Substitutions in a minibinder modelled against a bacterial HU protein

The target is a bacterial DNA-binding protein of the HU family. The site spans a largely nonpolar surface of helices and strands, together with an adjoining arginine-rich arm. The binder has 84 residues, arranged as two helices joined by a short loop. All structures and binding outcomes here are computer predictions, not measurements.

Target sequence: MTKDEFVAKVASQTGQSKAQVNKTLKATLDTITKTLKKGDKITFVGFGTFTTSKRSKRTGRNPQTGKPITIPATRVAKFKPGKNLKNQVKK

Starting binder sequence: HSEEIDKEIAALEQLLTTAMLIFLLLEAFYEIDAAEIEADIEELGDEQAEKDLAELEKEHEENMELFAKLIKKYEEEIKAKKAQ

Backbone model:
Amino acid sequence: MTKDEFVAKVASQTGQSKAQVNKTLKATLDTITKTLKKGDKITFVGFGTFTTSKRSKRTGRNPQTGKPITIPATRVAKFKPGKNLKNQVKK
Amino acid sequence: HSEEIDKEIAALEQLLTTAMLIFLLLEAFYEIDAAEIEADIEELGDEQAEKDLAELEKEHEENMELFAKLIKKYEEEIKAKKAQ
């Protein structure tokens, strides 16, 4: 399913314009992104939890010169499905 | 349709919409994180990044498959209830 298909479905269900739904969707994505960057989690009850895992600080190298580069720690988004979600799709 | 069946359909439609939203969020975060890790490989010679990307791709495929099954399940349940 595409973003455009989702937007059209929600607009139809709520009576909002597609532009209004897109604006809300973008704000939702931005809010979740900011929450995860703070190290917080967001749980969708019945589905699972958005959290992060950490990529450690490490050393890389410039591929052309071989000169060492320090790579800072970062976070990667992770979704952990809840037990109830997993049970719904086993069959 | 009885009023009870209509309420069940509405509840399933809301679950379907939420599942579709999470599907889109998973795709968006994967694209962001994959691009960052690929840049680490190409620009920073980050040997660990290839393993990180493989792990990300595996987890993404698992989550996408899970939600594809869930979405299909809700769609089939809605169709079945509308036929009653």

Each variant is made from, and compared with, the parent sequence, meaning the best design up to that point. Substituted positions always belong to the binder.

The first variant changes T to V at position 17 and L to M at position 21, in the first helix. T17 hydrogen-bonds to target Q13, and L21 rests against target F6. Predicted affinity hardly moves. V17 cannot form that bond and only grazes Q13, while M21 shifts to target L25. New nonpolar contacts nearby may offset the losses.

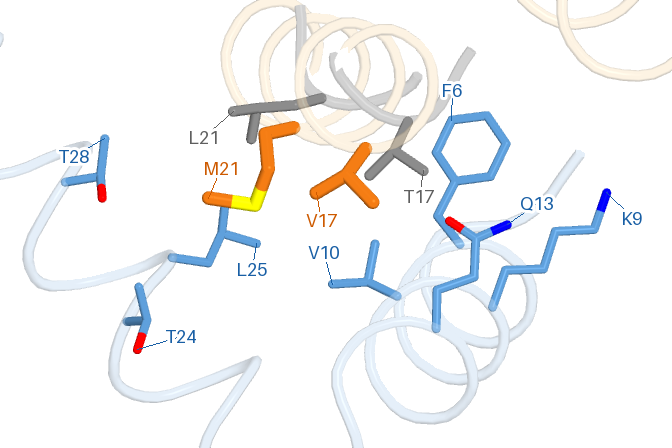
T to V at position 17 and L to M at position 21 near target F6, Q13 and L25, with old side chains gray, new ones orange and target residues blue. In every panel, a dashed line is a polar contact in that particular model; a bond that most other predictions lack is treated as absent in the text.

The next substitutions are D to Q at loop position 46 and K to Y at position 73, in the second helix. D46 forms salt bridges with target R55 and R58, and K73 lies against target Q88. This variant is predicted to bind far less avidly than the parent sequence. Neither new residue keeps a steady contact, and binder L44 and G45 lose their backbone hydrogen bonds to target R61. Removing the negative charge plausibly releases the loop from the arm, although position 73 may contribute.

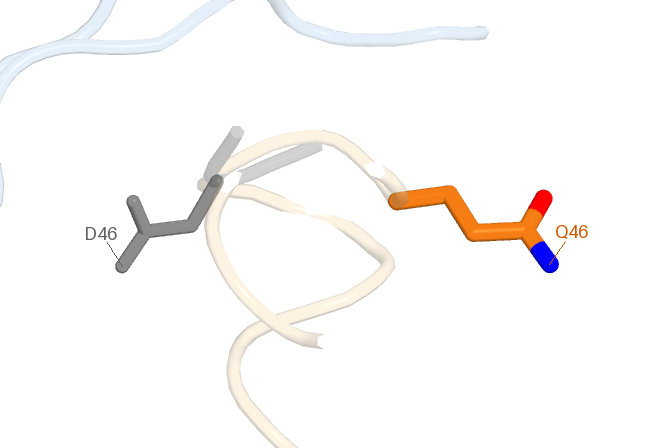
D to Q at position 46, with the old binder overlaid on the new pose and no target residue close enough to draw.

Another variant combines L to M at position 15, E to N at position 36 and K to I at position 69. The original residues respectively touch target F47, graze T74 and touch V89. The modelled interface binds about as well as before. M15 and I69 keep the same partners, and N36 has none, suggesting some latitude at these positions.

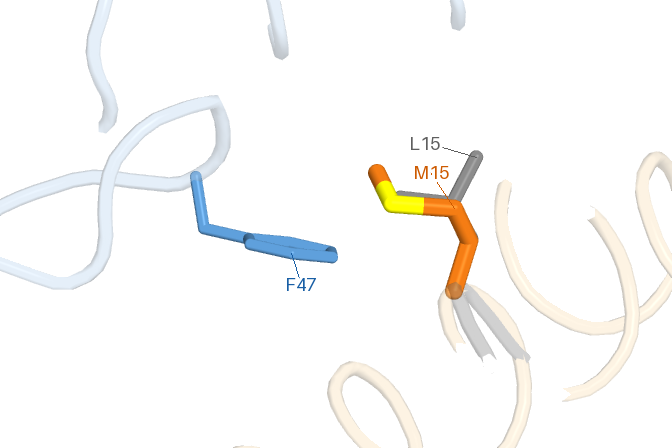
L to M at position 15, beside target F47.

D to E at position 6 is paired with D to E at position 40. Binder D6 has no steady partner, whereas D40 forms salt bridges with target R55 and R58. The binder is expected to stick about as tightly as before. E40 retains these bridges, so the preserved charge probably accommodates the extra length, even though the binder loop loses some bonds to the arm.

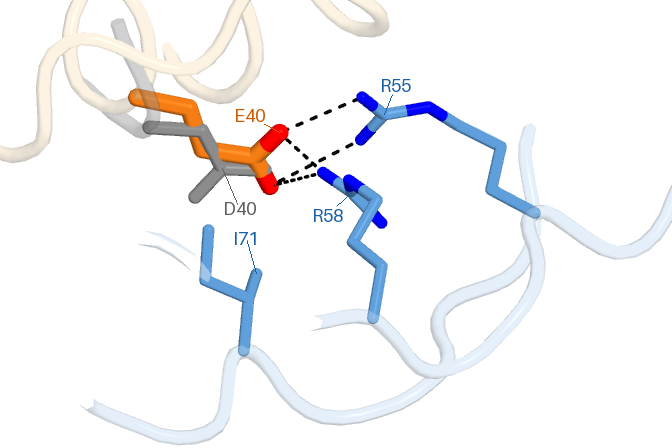
D to E at position 40, with target R55, R58 and I71.

D to Y at position 33, E to Q at position 36 and K to L at position 73 follow. D33 touches target V76 and hydrogen-bonds to the A77 backbone, E36 grazes target T74, and K73 meets target Q88. Together the substitutions leave computed affinity essentially unchanged. Y33 lies against V76 and A77 without the hydrogen bond, Q36 has no steady partner, and L73 still meets Q88. Added packing may balance the lost bond.

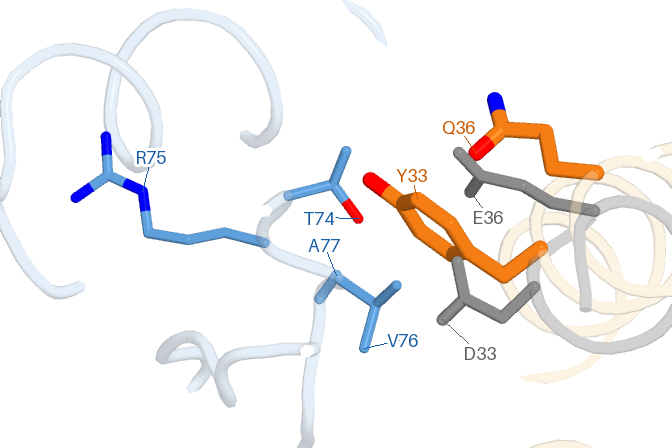
D to Y at position 33 and E to Q at position 36, near target T74, V76 and A77.

The next variant carries A to F at position 19, D to F at position 33 and D to Q at position 46. A19 grazes target F47, D33 meets target V76 and A77, and D46 pairs with target R55 and R58. The variant is predicted to be a much worse binder than the parent sequence. F19 reaches target F47 and L85, and F33 reaches L36 and A77, but Q46 again lacks a partner and binder D40 loses its bridge to R55. Both variants lacking D46 fall sharply, which implicates its charge without isolating it.

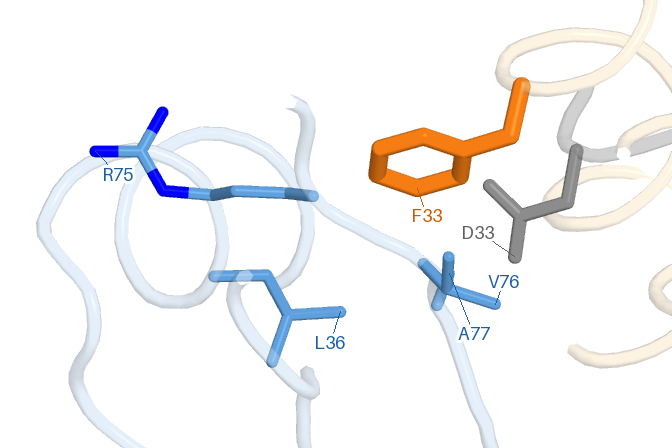
D to F at position 33, with target L36, V76 and A77.

M to L at position 20, L to M at position 21 and D to Y at position 33 come next. M20 touches target M1, F6 and K9, L21 touches F6, and D33 meets V76 and A77. Predicted affinity moves upward, and this variant becomes the parent sequence. L20 covers target F6, K9 and V10, M21 reaches V10 and L25, and Y33 lies along V76 and A77 while retaining the backbone hydrogen bond. A closer fit to the target's first helix is a likely explanation. Only L20 has not already appeared in a neutral variant, but the substitutions may act together.

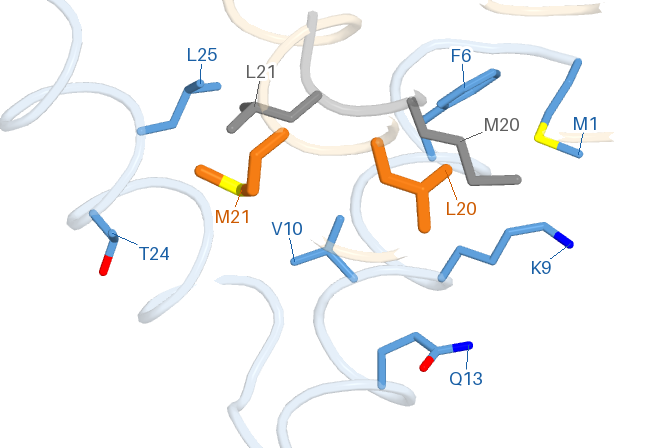
M to L at position 20 and L to M at position 21, near target F6, K9, V10 and L25.

This parent sequence receives E to K at position 13, T to V at position 17 and L to P at position 44. E13 and T17 now only skim target Q13, and T17 also T14. L44 touches target I71 and makes a backbone hydrogen bond with R61. The variant is predicted to bind less avidly. K13 remains marginal and V17 sits closer to Q13 and T14, but P44 loses contact, and binder G45 and D46 give up interactions with the arm. Proline lacks a backbone NH and restricts geometry, which may disturb this helix end.

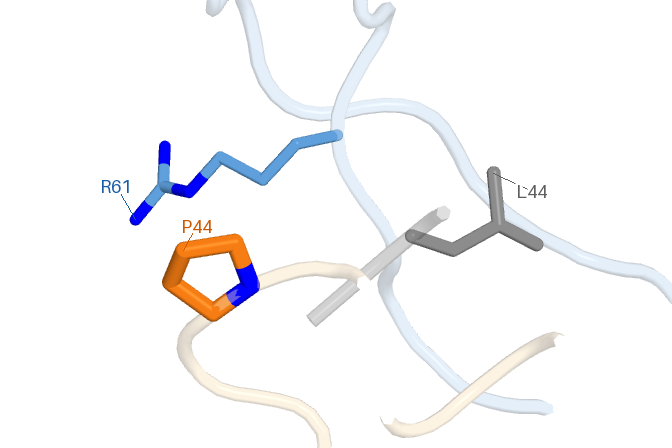
L to P at position 44 near target R61, with the old binder overlaid on the new pose.

In the second helix, I to T at position 71 accompanies K to Q at position 73. I71 touches target F6, and K73 hydrogen-bonds to target Q88. The interface is predicted to bind worse. Q73 still bonds to Q88, through its backbone, and touches V89, whereas T71 has no steady partner. The smaller, more polar threonine probably covers F6 poorly.

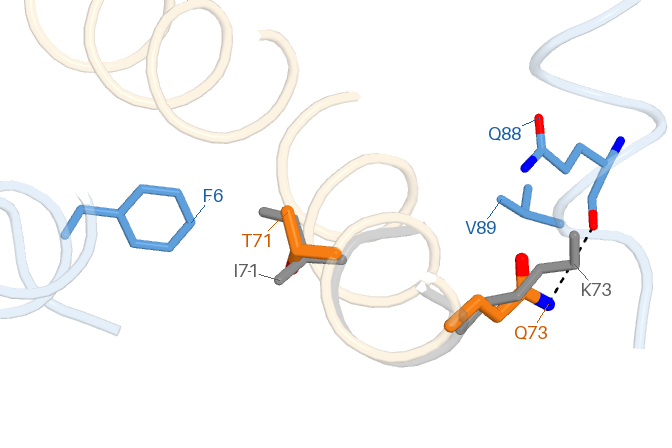
I to T at position 71 and K to Q at position 73, with target F6, Q88 and V89.

Another variant has E to D at position 47, E to I at position 59 and L to F at position 70. E47 bonds to the target T59 backbone and pairs with R61, E59 pairs with target K78, and L70 sits among target F47, L85, Q88 and V89. The binder is expected to stick less tightly. F70 keeps the same neighbors, but the shorter D47 only brushes T59 and I59 has no partner. The lost salt bridges are a possible cause.

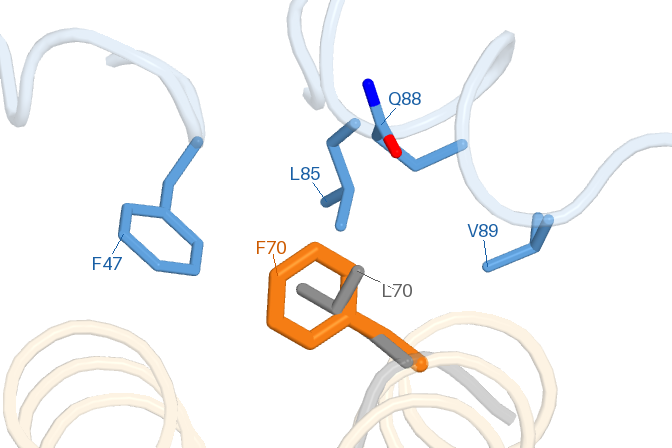
L to F at position 70, among target F47, L85, Q88 and V89.

L to F at position 25 and F to N at position 29 are combined with E to Q at position 47. Binder L25 and F29 share target L29, I32 and F50, while E47 holds target T59 and R61. These substitutions lower predicted affinity. F25 stays on the patch but loses target L25 and T28, N29 trades its packing for a hydrogen bond to the target A77 backbone, and Q47 disengages. Reduced nonpolar burial and the missing charge could both contribute.

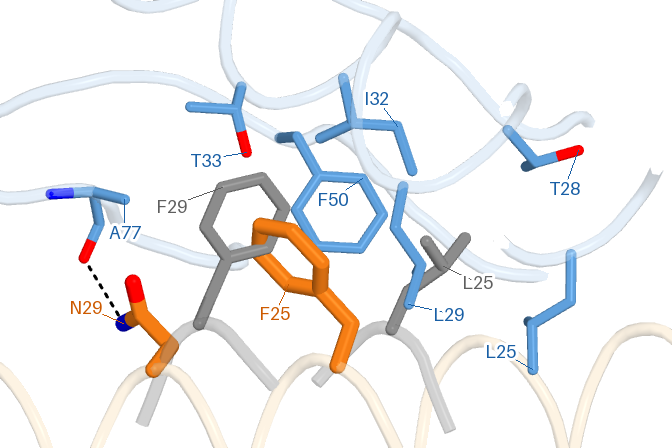
L to F at position 25 and F to N at position 29, near target L29, I32, F50 and A77.

L to Y at position 56 is paired with K to L at position 73. L56 has no steady target contact, and K73 touches and hydrogen-bonds to target Q88. The variant is predicted to be a better binder and becomes the parent sequence. Y56 reaches target V76 and hydrogen-bonds to the A77 backbone, as binder Y33 gives up that bond, and L73 rests against Q88. Binder E59 loses its bridge to target K78, so that pairing appears dispensable. The tyrosine's added reach is a plausible source of the gain, though it is not tested alone.

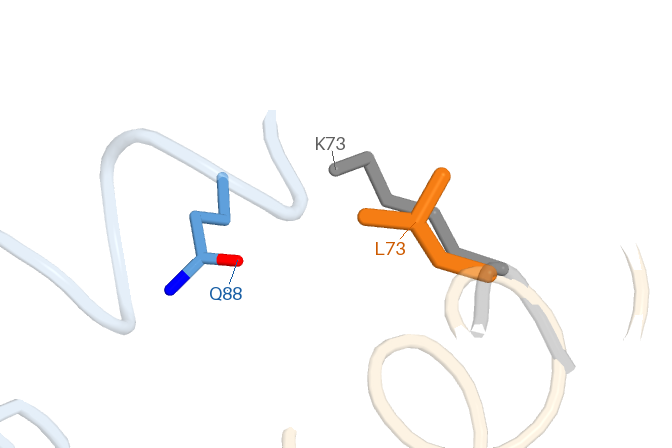
K to L at position 73, beside target Q88.

The following variant changes F to Y at position 23 and F to L at position 29. F23 touches target F6, and F29 covers target L29, I32, F50 and A77. Computed affinity moves downward. Y23 has no steady contact, binder L29 no longer reaches target I32, and neighboring packing loosens. Leucine may be too small to fill the space the ring occupied.

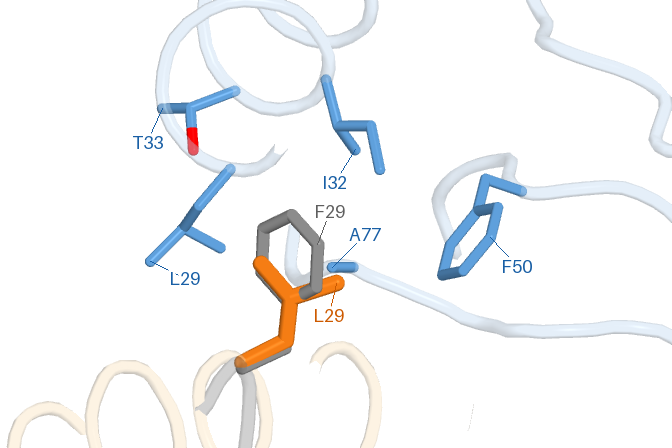
F to L at position 29, with target L29, I32, F50 and A77.

F to Y at position 23 is next combined with I to M at position 37 and L to A at position 70. The original residues touch target F6, R55 and the patch around L85, respectively. This variant is expected to bind about as avidly as the parent sequence. Y23 and M37 keep their partners, while A70 only brushes L85 and V89. The contacts do not explain why losing so much packing costs so little.

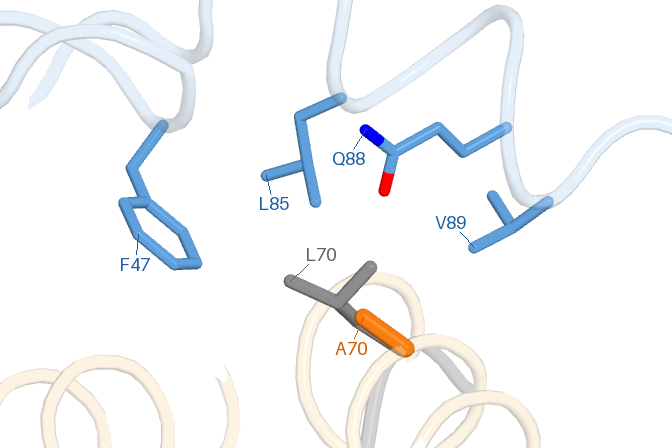
L to A at position 70, near target F47, L85, Q88 and V89.

L to I at position 24, F to W at position 67 and L to H at position 70 follow. L24 touches target K3, F6, V7 and L25, while F67 and L70 share target F47 and L85. The modelled interface binds far worse. I24 loses V7, W67 keeps the same partners, and H70 leaves F47 and hydrogen-bonds to the L85 backbone. Since alanine is tolerated at position 70, lost leucine packing alone is an unlikely cause. Crowding by tryptophan, a partly buried histidine or isoleucine's branching may be responsible.

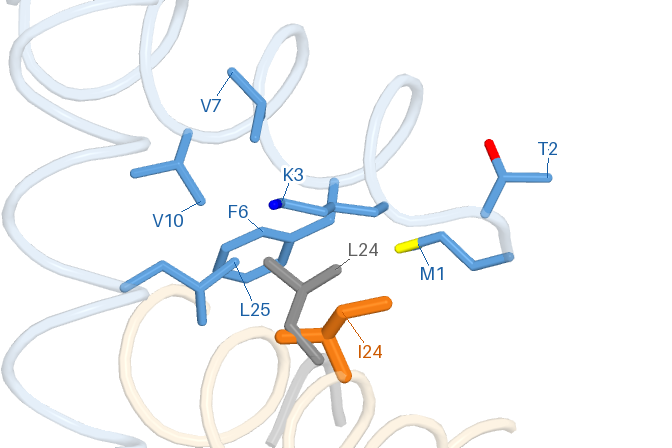
L to I at position 24, with target K3, F6, V7 and L25.

M to F at position 21, L to T at position 25 and F to V at position 29 all alter the first helix. M21 touches target V10 and L25, and binder L25 and F29 cover target L29, I32 and F50. The binder is predicted to stick less tightly. F21 shifts toward target T24 and T28, T25 keeps only target F50, and V29 keeps only target L29. The smaller side chains probably underfill this patch.

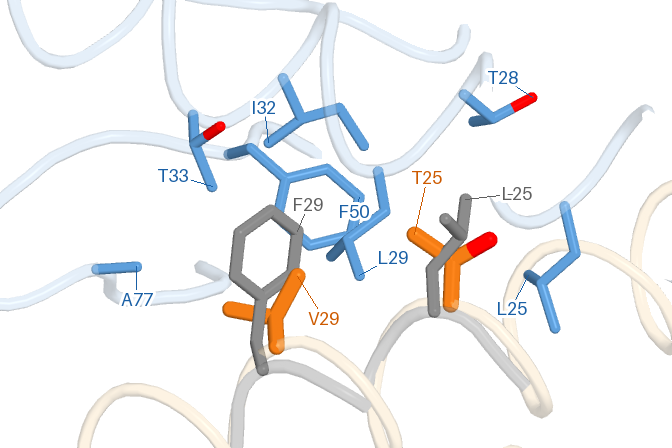
L to T at position 25 and F to V at position 29, near target L29, I32 and F50.

E to R at position 13 accompanies F to Y at position 23. E13 skims target Q13, and F23 touches target F6. Predicted affinity stays about the same. R13 remains marginal and Y23 keeps F6. With tyrosine tolerated here again, the earlier decline with Y23 more likely arises from the accompanying leucine at position 29.

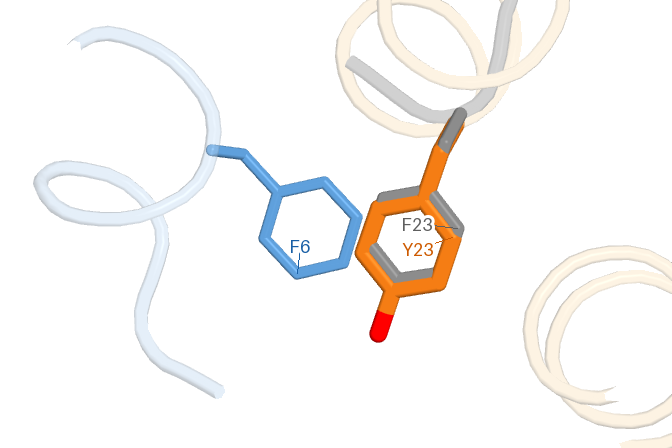
F to Y at position 23, beside target F6.

The best design overall carries M to L at position 20, L to M at 21, D to Y at 33, L to Y at 56 and K to L at 73. It is predicted to bind better than the starting binder, with a confidently modelled interface.

Final binder sequence: HSEEIDKEIAALEQLLTTALMIFLLLEAFYEIYAAEIEADIEELGDEQAEKDLAEYEKEHEENMELFAKLIKLYEEEIKAKKAQ

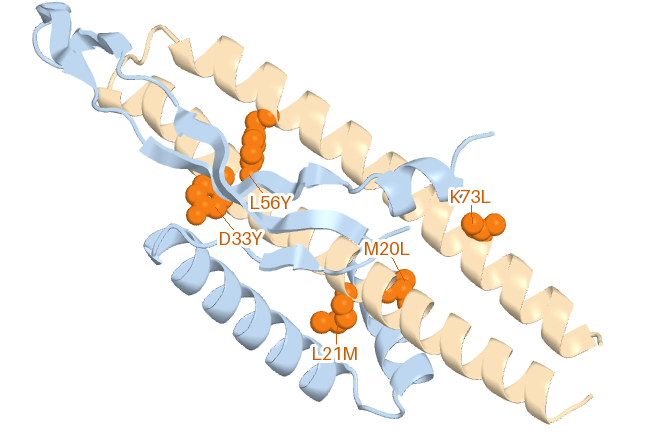
The final complex, with the target pale blue, the binder pale orange and side chains that differ from the start as orange spheres.

Overall, the predictions favor a well-fitted nonpolar face joined to an acidic loop. Binder L20, M21, L24 and I71 cover the region around target F6 and V10. Binder I22, L25, L26 and F29 cover the surface around target F50, with position 29 apparently needing a large nonpolar ring, and F67 meets target F47, F79 and L85. Tyrosines at positions 33 and 56 suit target V76 and A77. Acidic residues at binder positions 40, 46 and 47 complement target R55, R58 and R61, while positions 13, 15, 23, 36, 37 and 69 appear more permissive.

The predictions argue against neutralizing position 46, shortening or neutralizing position 47, placing proline at 44, or using smaller or polar residues at 25, 29 and 71. Larger rings at 67 and 70 also warrant caution. Because every variant combines substitutions, these preferences for individual positions remain inferences.